Q: The target is a Pseudomonas peptidase inhibitor I78 family protein: MNNEEAKAALAKLIGCEYTEATKAEITKLTGRARVVGPTDASTMEIDESRIHVLAGGNGVITGFRFG

The starting antibody Fv, with its heavy (HC) and light (LC) chains each numbered sequentially, is: VH: QVQLVQSGAEVKKPGSSVKVSCKASGGSISKSAIGWVRQAPGQGLEWVGSVVPRLGVINYARKFQGRVTITADKSSNIAYMELTSLRFEDTAVYYCARGMEEVVGGVVLYDVIDFDVWGQGTTVTVSS VL: QSALTQPPSASGSPGQSVTISCTGTYNDIRGDNDVSWYQQHAGKVPKLMIFEFSKRPSGVPDRFSGSKSGNTASLTVSGLQAEDEADYYCSSLLDNLGRLVFGGGTKLTVL

Folding the sequences together gives this model.
């Protein structure tokens, strides 16, 4: 599954509240083990398979980034 | 094709407030993020804040936290930015801009980074 | 001070290539943030030229290209033309909470 396909698989999460359970759901939907939540620290490594969750201050998911 | 038309220029005194409007036509503000960016005379671009109207998500630059309120009225297709406790350094052109639209499998992906449609700008002058 | 550093100016002659850098202060660019580039002619509104480091919106000529290396994103303008004289801004996210930052801008002069 490439990043475009992963973004499509995750689109249904947009508008949902981010919780710690969200990481497991993202892994289930994409097969990707590395997920960075909206307030998590991330490493400086380059990993295009790593998924970052974008959210607003209210905890609502707005999108996803890869890197 | 979406267009953004902003309210007219304003001259304000220090300590007052300004509310700038941004009306979209040719598309719904509910399908995008709307960002607010200002530019002081001779200076660069500065992000003020953004709203994702459908999701009720609003984010502000830390610098403006407590002085700015960004809202959207989906029924009239207008976004607003209100800045209070105006200072001389708030003199700037204030732009609204729309995040790029992307639809995947019938679902809208909100782009809060890349603004591909810009309003004409609203000049706000703070002087005594 | 901006978290994204750009040179204040750049210049080139018609037909040459010019590269403008955008460097993050916290490795904001290294692998986990997208970078966009905007062109602004004097007295005009900004125009999106590059998004996601290297993608061009429809209608942007392919002589505008973007890349990244480490904590630096680059905009390259090849085949430089007089109309390319403008201010150029990079932008990126500060975090995953949707807070954006612009670089300080680069004035490109065509000699």
């Amino acid at each position: 599954m490439n990043n475009e396909e992963a973004k499509a698989a995750l689109a249904k999460l947009i508008g949902c509240e981010y919780t710690e359970a969200t990481k497991a759901e993202i892994t289930k939907l994409t097969g990707r083990a590395r997920v960075v939540g909206p307030t998590d620290a991330s490493t400086m490594e380059i990993d295009e398979s790593r998924i970052h969750v974008l959210a607003g201050g209210n905890g609502v998911i707005t999108g996803f980034r890869f890197g | 094709q979406v267009q953004l038309v902003q309210s007219g220029a304003e001259v304000k005194k220090p300590g007052s407030s300004v509310k700038v409007s941004c009306k979209a036509s040719g598309g719904s503000i509910s399908k995008s993020a709307i960002g607010w960016v200002r530019q002081a005379p001779g200076q660069g671009l500065e992000w003020v804040g953004s709203v994702v109207p459908r999701l009720g998500v609003i984010n502000y630059a830390r610098k403006f936290q407590g002085r700015v309120t960004i809202t959207a009225d989906k029924s009239s297709n207008i976004a607003y930015m209100e800045l209070t406790s105006l200072r001389f350094e708030d003199t700037a052109v204030y732009y609204c801009a729309r995040g790029m639209e992307e639809v995947v499998g019938g679902v809208v992906l909100y782009d809060v980074i890349d603004f591909d449609v810009w309003g004409q700008g609203t000049t706000v002058t703070v002087s005594s | 001070q901006s978290a994204l550093t750009q040179p204040p100016s750049a210049s080139g002659s018609p037909g040459q290539s010019v590269t403008i850098s955008c460097t993050g202060t916290y490795n904001d660019i290294r692998g986990d943030n997208d970078v966009s580039w905007y062109q602004q002619h004097a007295g005009k509104v900004p125009k999106l030229m590059i998004f996601e480091f290297s993608k061009r919106p429809s209608g942007v000529p392919d002589r505008f290209s973007g890349s990244k290396s480490g904590n630096t994103a680059s905009l390259t303008v090849s085949g430089l033309q007089a109309e390319d004289e403008a201010d150029y801004y990079c932008s990126s996210l500060l975090d995953n909470l949707g807070r954006l930052v612009f670089g300080g801008g680069t004035k490109l002069t065509v000699l």

A: Every structure and outcome here is a computed prediction, not a measurement.

Q: What happens in round 1, with HC L55K+L109T and LC N27P+D32Y?

A: The variant underperforms the start in silico. Originally, HC L55 rests against target G15, V60 and T62, HC L109 against target K7, A11 and I14, and LC N27 against target M44. Polar replacements for the leucines may spoil that packing, but no reliable pose emerges. The start remains the working design.

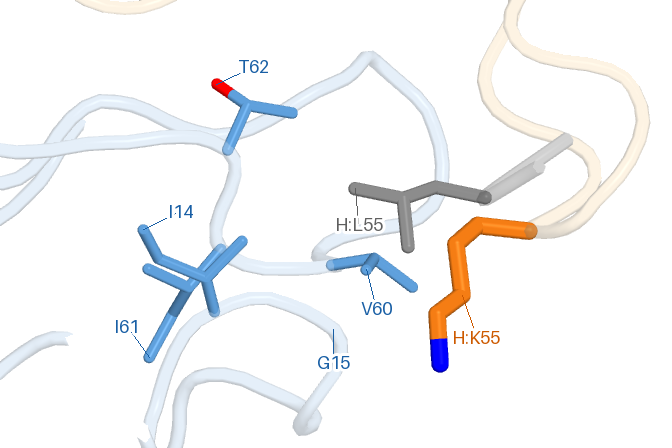
HC L55K beside target G15, V60 and T62, with the old side chain gray, the new one orange and target residues blue. Each close-up shows one of several predicted models, with close polar atoms joined by dashes; the text goes by what most predictions agree on, which may be fewer bonds.

Q: And HC E102Q+V107Y?

A: It performs about the same and is not kept. HC Q102 gives up the salt bridge to target K7, while the larger HC Y107 keeps target A11 and reaches K12. Loss and gain may cancel.

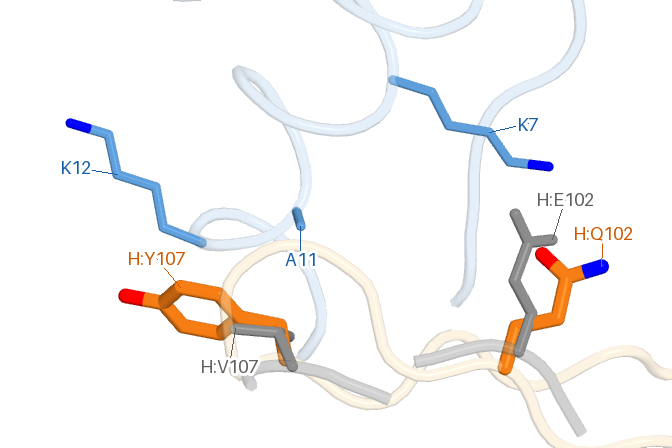
HC E102Q+V107Y with target K7, A11 and K12.

Q: What about HC L55I with LC D32I+N33D+L93F?

A: This underperforms in silico. Isoleucine branches closer to the backbone than HC L55, and phenylalanine adds bulk where LC L93 meets target L54 and R65. Either could disturb the fit, but the new contacts are uncertain.

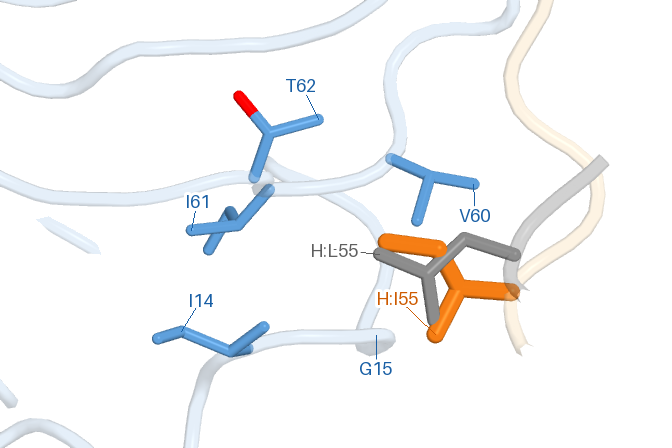
HC L55I near target G15, V60 and T62.

Q: How does HC L55K+E102D+L109F fare?

A: It underperforms badly in silico. It puts a charge near hydrophobic target V60, shortens the acid that pairs with target K7, and adds a ring by the target helix. Without a dependable pose, the blame cannot be divided.

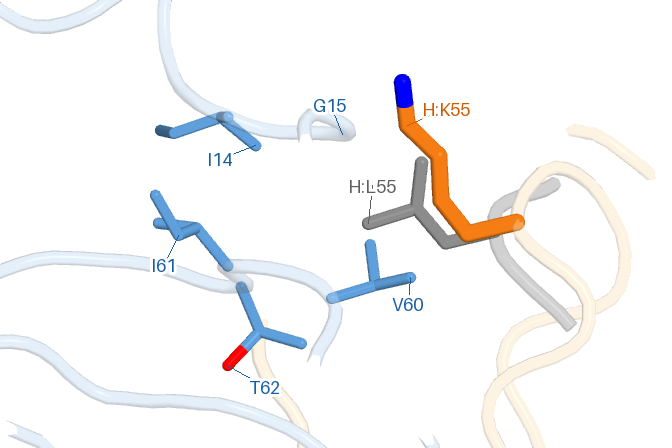
HC L55K with target I14, V60 and T62.

Q: Round 5 is HC G56F+L109M+Y110N with LC D32Q. The result?

A: Roughly a tie, so the working design stands. HC F56 keeps the hydrogen bond to target N58, which uses the binder's backbone. HC M109 holds target K7 and I14 but not A11, and HC N110 loses the tyrosine's contact with target I14. LC Q32 settles against target H52 and G67, perhaps compensating.

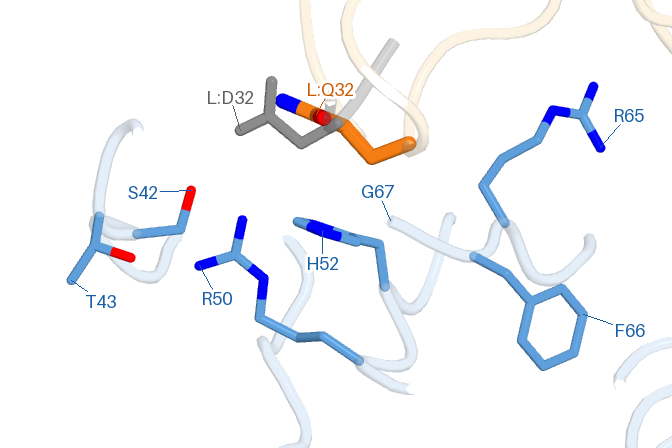
LC D32Q among target H52, R65 and G67.

Q: What of HC L55G+G56Y+L109F?

A: In silico it underperforms by a wide margin. Glycine removes the side chain covering target V60 and T62, a plausible cost, though two rings arrive with it and the complex cannot be placed reliably.

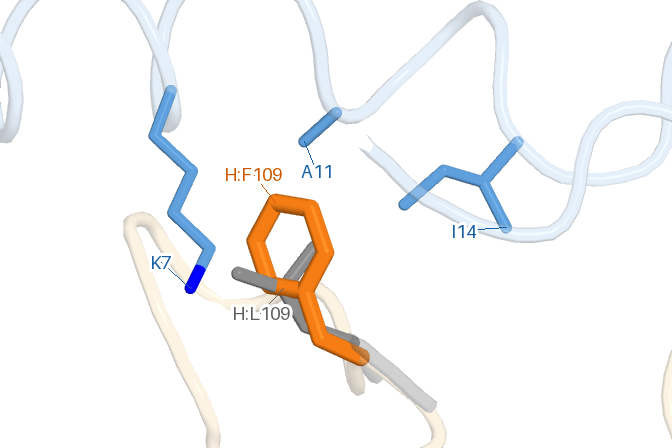
HC L109F beside target K7, A11 and I14.

Q: And HC G56Q+V57I?

A: The pair underperforms in silico. HC V57 fits against target G56, V60 and T62, where an extra carbon might crowd. Losing the binder's glycine seems a less likely cause, since phenylalanine is tolerated there, but the pose is too uncertain to tell.

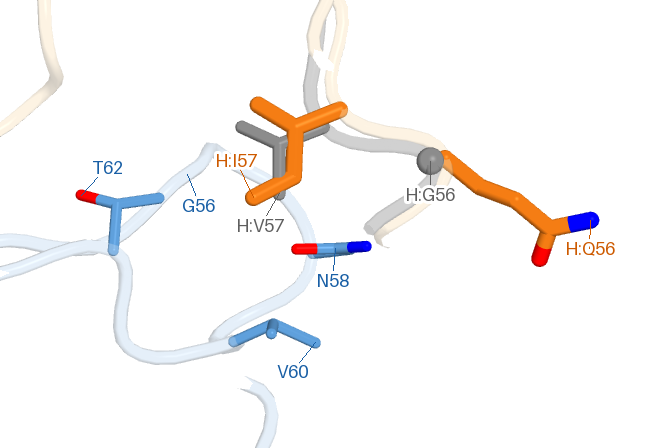
HC G56Q+V57I with target G56, N58, V60 and T62.

Q: What does HC I113D with LC N27S+N96V do?

A: It underperforms the working design in silico. LC N96 lies against target P38 and L54 and hydrogen-bonds to R65 and the A55 backbone. Valine has no polar side chain to offer, and LC S27 has less reach toward target M44. These are only possible causes, as the new arrangement is unresolved.

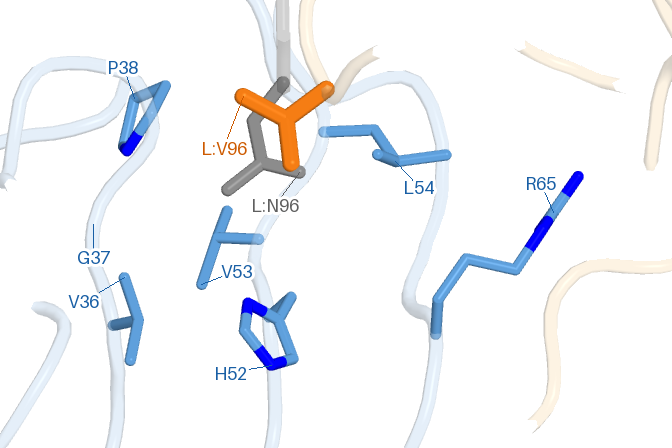
LC N96V near target P38, L54 and R65.

Q: How about HC E102L+L109R with LC R30Y+N96K?

A: This underperforms heavily in silico. The acid paired with target K7 disappears, and positive charges arrive near target K7 and R65. Repulsion is a reasonable guess, with no trustworthy pose to confirm it.

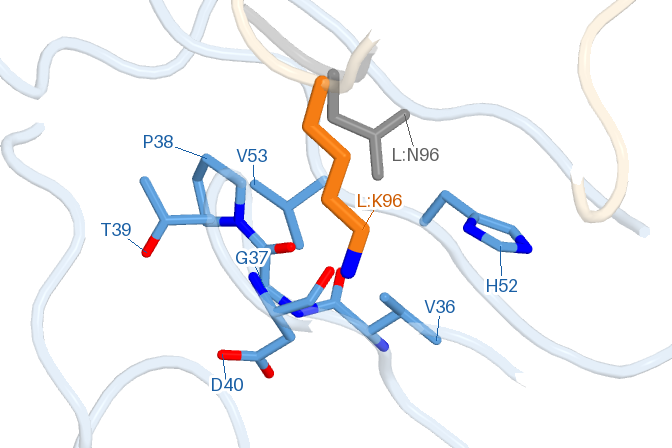
LC N96K, laid onto the earlier design's pose, near target P38, T39 and H52.

Q: Round 10 brings LC R30G+D34Y. What changes?

A: The variant comes out about level and is set aside. LC Y34 leans on target R65, which the aspartate only grazes, and LC G30 brushes target M44 and E45. Meanwhile HC L109 loses target A11 and HC Y110 loses target I14, possibly offsetting the gain.

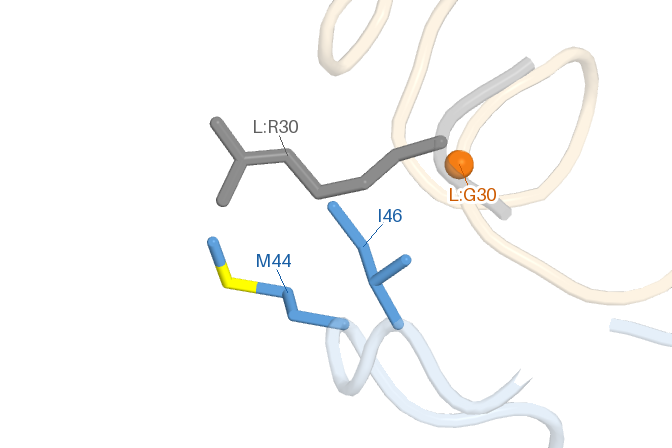
LC R30G beside target M44 and I46.

Q: And HC L55W with LC N96V?

A: Together they underperform in silico. Tryptophan may be too bulky by target V60 and T62, and valine again removes the amide near target R65. No clear pose separates the two effects.

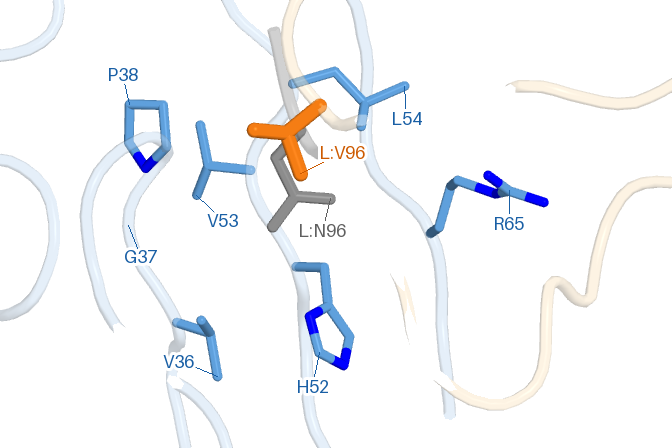
LC N96V with target P38, H52, L54 and R65.

Q: What about HC Y110F+D114N with LC G31F+D34Y?

A: This outperforms the start in silico and becomes the working design. LC Y34 lies against target R65 and hydrogen-bonds to the target F66 backbone; tyrosine suits such a spot, with a flat face for arginine and a polar tip. The other three new residues make no lasting contact, so HC position 110 lets go of target I14. Elsewhere, HC V104 gains target K7 and HC V107 loses target A11. LC D34Y is also part of round 10's tie, so it cannot take sole credit.

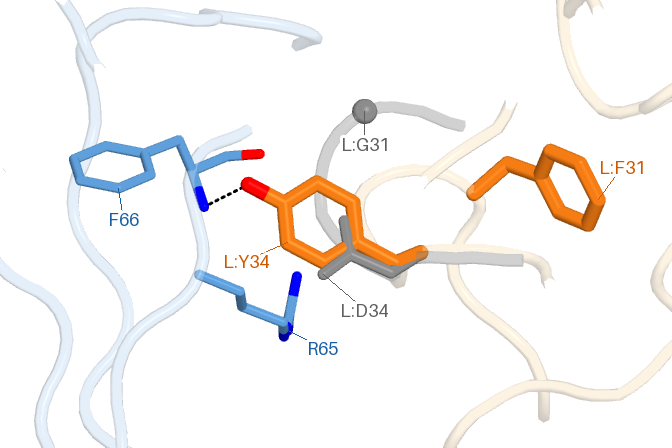
LC G31F+D34Y by target R65 and F66, with the old binder laid onto the new pose.

Q: From there, what does HC G105N+L109F do?

A: It outperforms the working design in silico, and both substitutions carry forward. HC L109 by now only skims target A11, whereas phenylalanine spans K7, A8, A11 and I14 on the target helix. HC N105 reaches target E5 and A8, where glycine has no stable contact, and HC V107 picks up target A8. Broader coverage of the helix probably helps. The losses with HC L109F in rounds 4 and 6 may therefore reflect its companions or the earlier background.

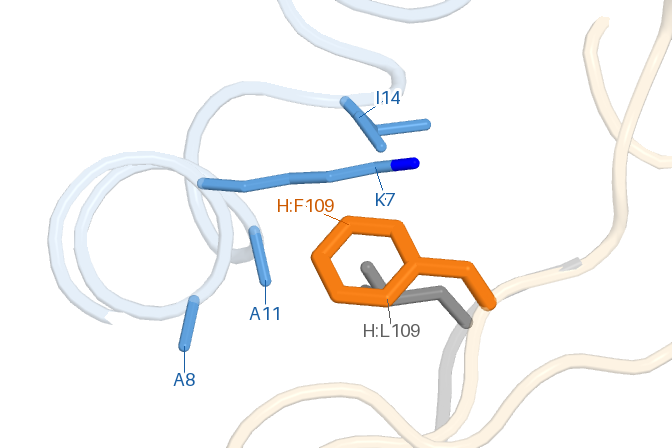
HC L109F against target K7, A8, A11 and I14.

Q: And HC V52I+F110Y with LC Y26F?

A: In silico this outperforms the working design and replaces it. The restored HC Y110 sits against target T62 and forms a backbone-to-backbone hydrogen bond with it, neither of which the phenylalanine does. That bond does not use the hydroxyl, so the loop may be seated differently. HC I52 just brushes target T62, and LC F26 has no steady partner.

Along the helix, HC V104 trades target E4 for A8, HC V107 moves from target A8 to A11, and HC F109 leaves target A8, whose backbone now bonds to HC N105. No single substitution is isolated as the cause.

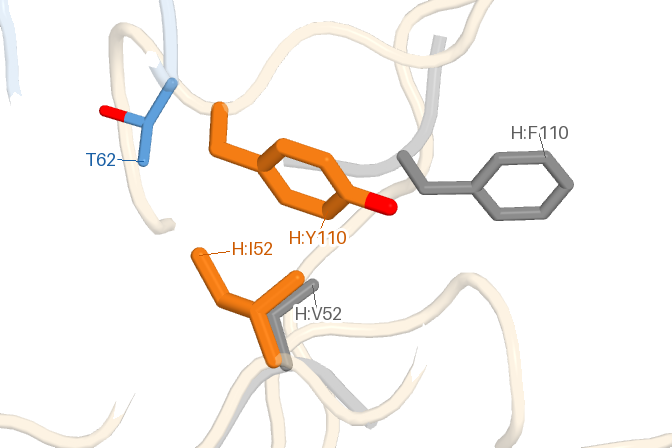
HC V52I+F110Y by target T62, with the old binder laid onto the new pose.

Q: How does HC N59D+F109S with LC F31T compare?

A: It underperforms sharply in silico. HC F109 covers target K7, A11, I14 and F64, while serine scarcely reaches target I14 and T62. LC F31, by now resting on target H52 and G67, loses both as threonine, and HC D111 loses target F64. HC D59 keeps the bond to the target G57 backbone and adds contact with target G56, so the missing rings are the likelier cause.

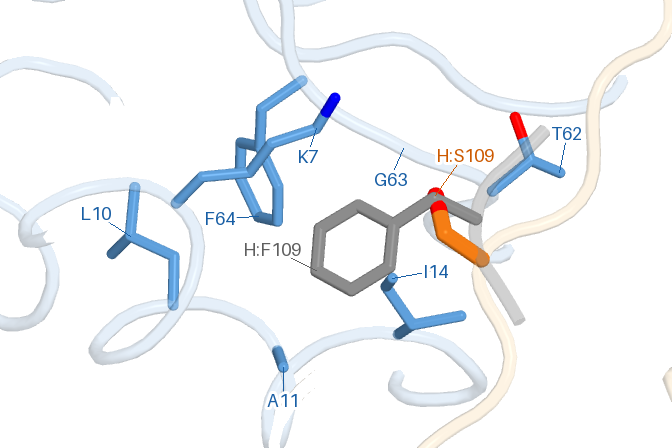
HC F109S among target K7, A11, I14 and F64.

Q: What of HC V108F with LC Y34G?

A: The pair underperforms greatly in silico. Glycine removes the ring lying on target R65, while HC F108, like the valine, only grazes target I14. HC Y110 gains target I14, but HC V104 loses target K7, and the hydrogen bonds from HC G56 to target N58 and HC N105 to target A8 disappear. The LC tyrosine may help steady the whole interface, though the added HC bulk could also matter.

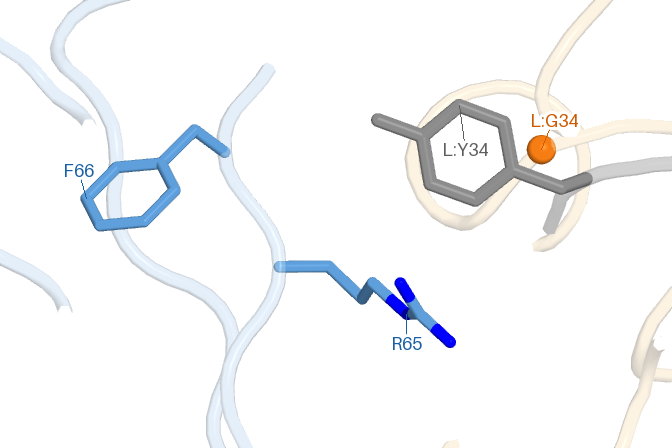
LC Y34G beside target R65 and F66.

Q: Which design is best overall?

A: The one from round 14, which far outperforms the start in silico and has a confidently predicted interface. It carries HC V52I+G105N+L109F+D114N and LC Y26F+G31F+D34Y: VH: QVQLVQSGAEVKKPGSSVKVSCKASGGSISKSAIGWVRQAPGQGLEWVGSVIPRLGVINYARKFQGRVTITADKSSNIAYMELTSLRFEDTAVYYCARGMEEVVNGVVFYDVINFDVWGQGTTVTVSS VL: QSALTQPPSASGSPGQSVTISCTGTFNDIRFDNYVSWYQQHAGKVPKLMIFEFSKRPSGVPDRFSGSKSGNTASLTVSGLQAEDEADYYCSSLLDNLGRLVFGGGTKLTVL

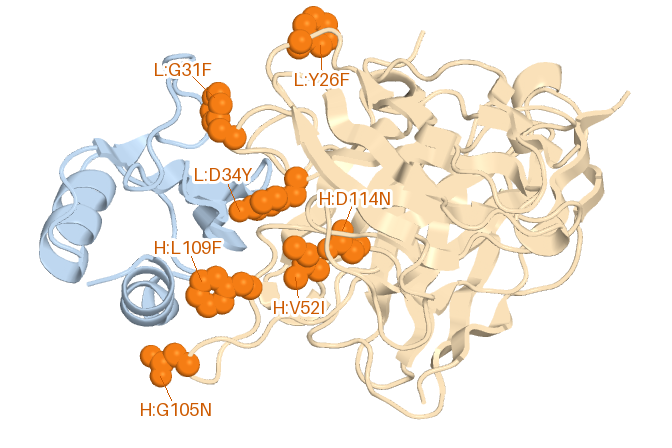
The whole final complex, with the target pale blue, the binder pale orange and side chains that differ from the start as orange spheres.

Q: What does this target want from a binder?

A: The predictions favor aromatic rings on two patches: HC F109 across target K7, A11, I14 and F64, and LC Y34 and F31 around target R65, H52 and G67. They pair the target's positive charges with acids, HC E102 and D111 at K7 and LC D32 at R65, although variants with glutamine at HC 102 or LC 32 hold level in the starting background.

They also favor medium-sized hydrophobic side chains, HC L55 and V57, over target V60 and T62, with HC Y110 bonded to the T62 backbone and the small polar LC N96 beside target P38 and L54.

They disfavor replacing HC L55 or LC N96, shrinking the contacting rings, and adding positive charge near target K7 or R65. Every round combines substitutions, so each of these preferences is an inference.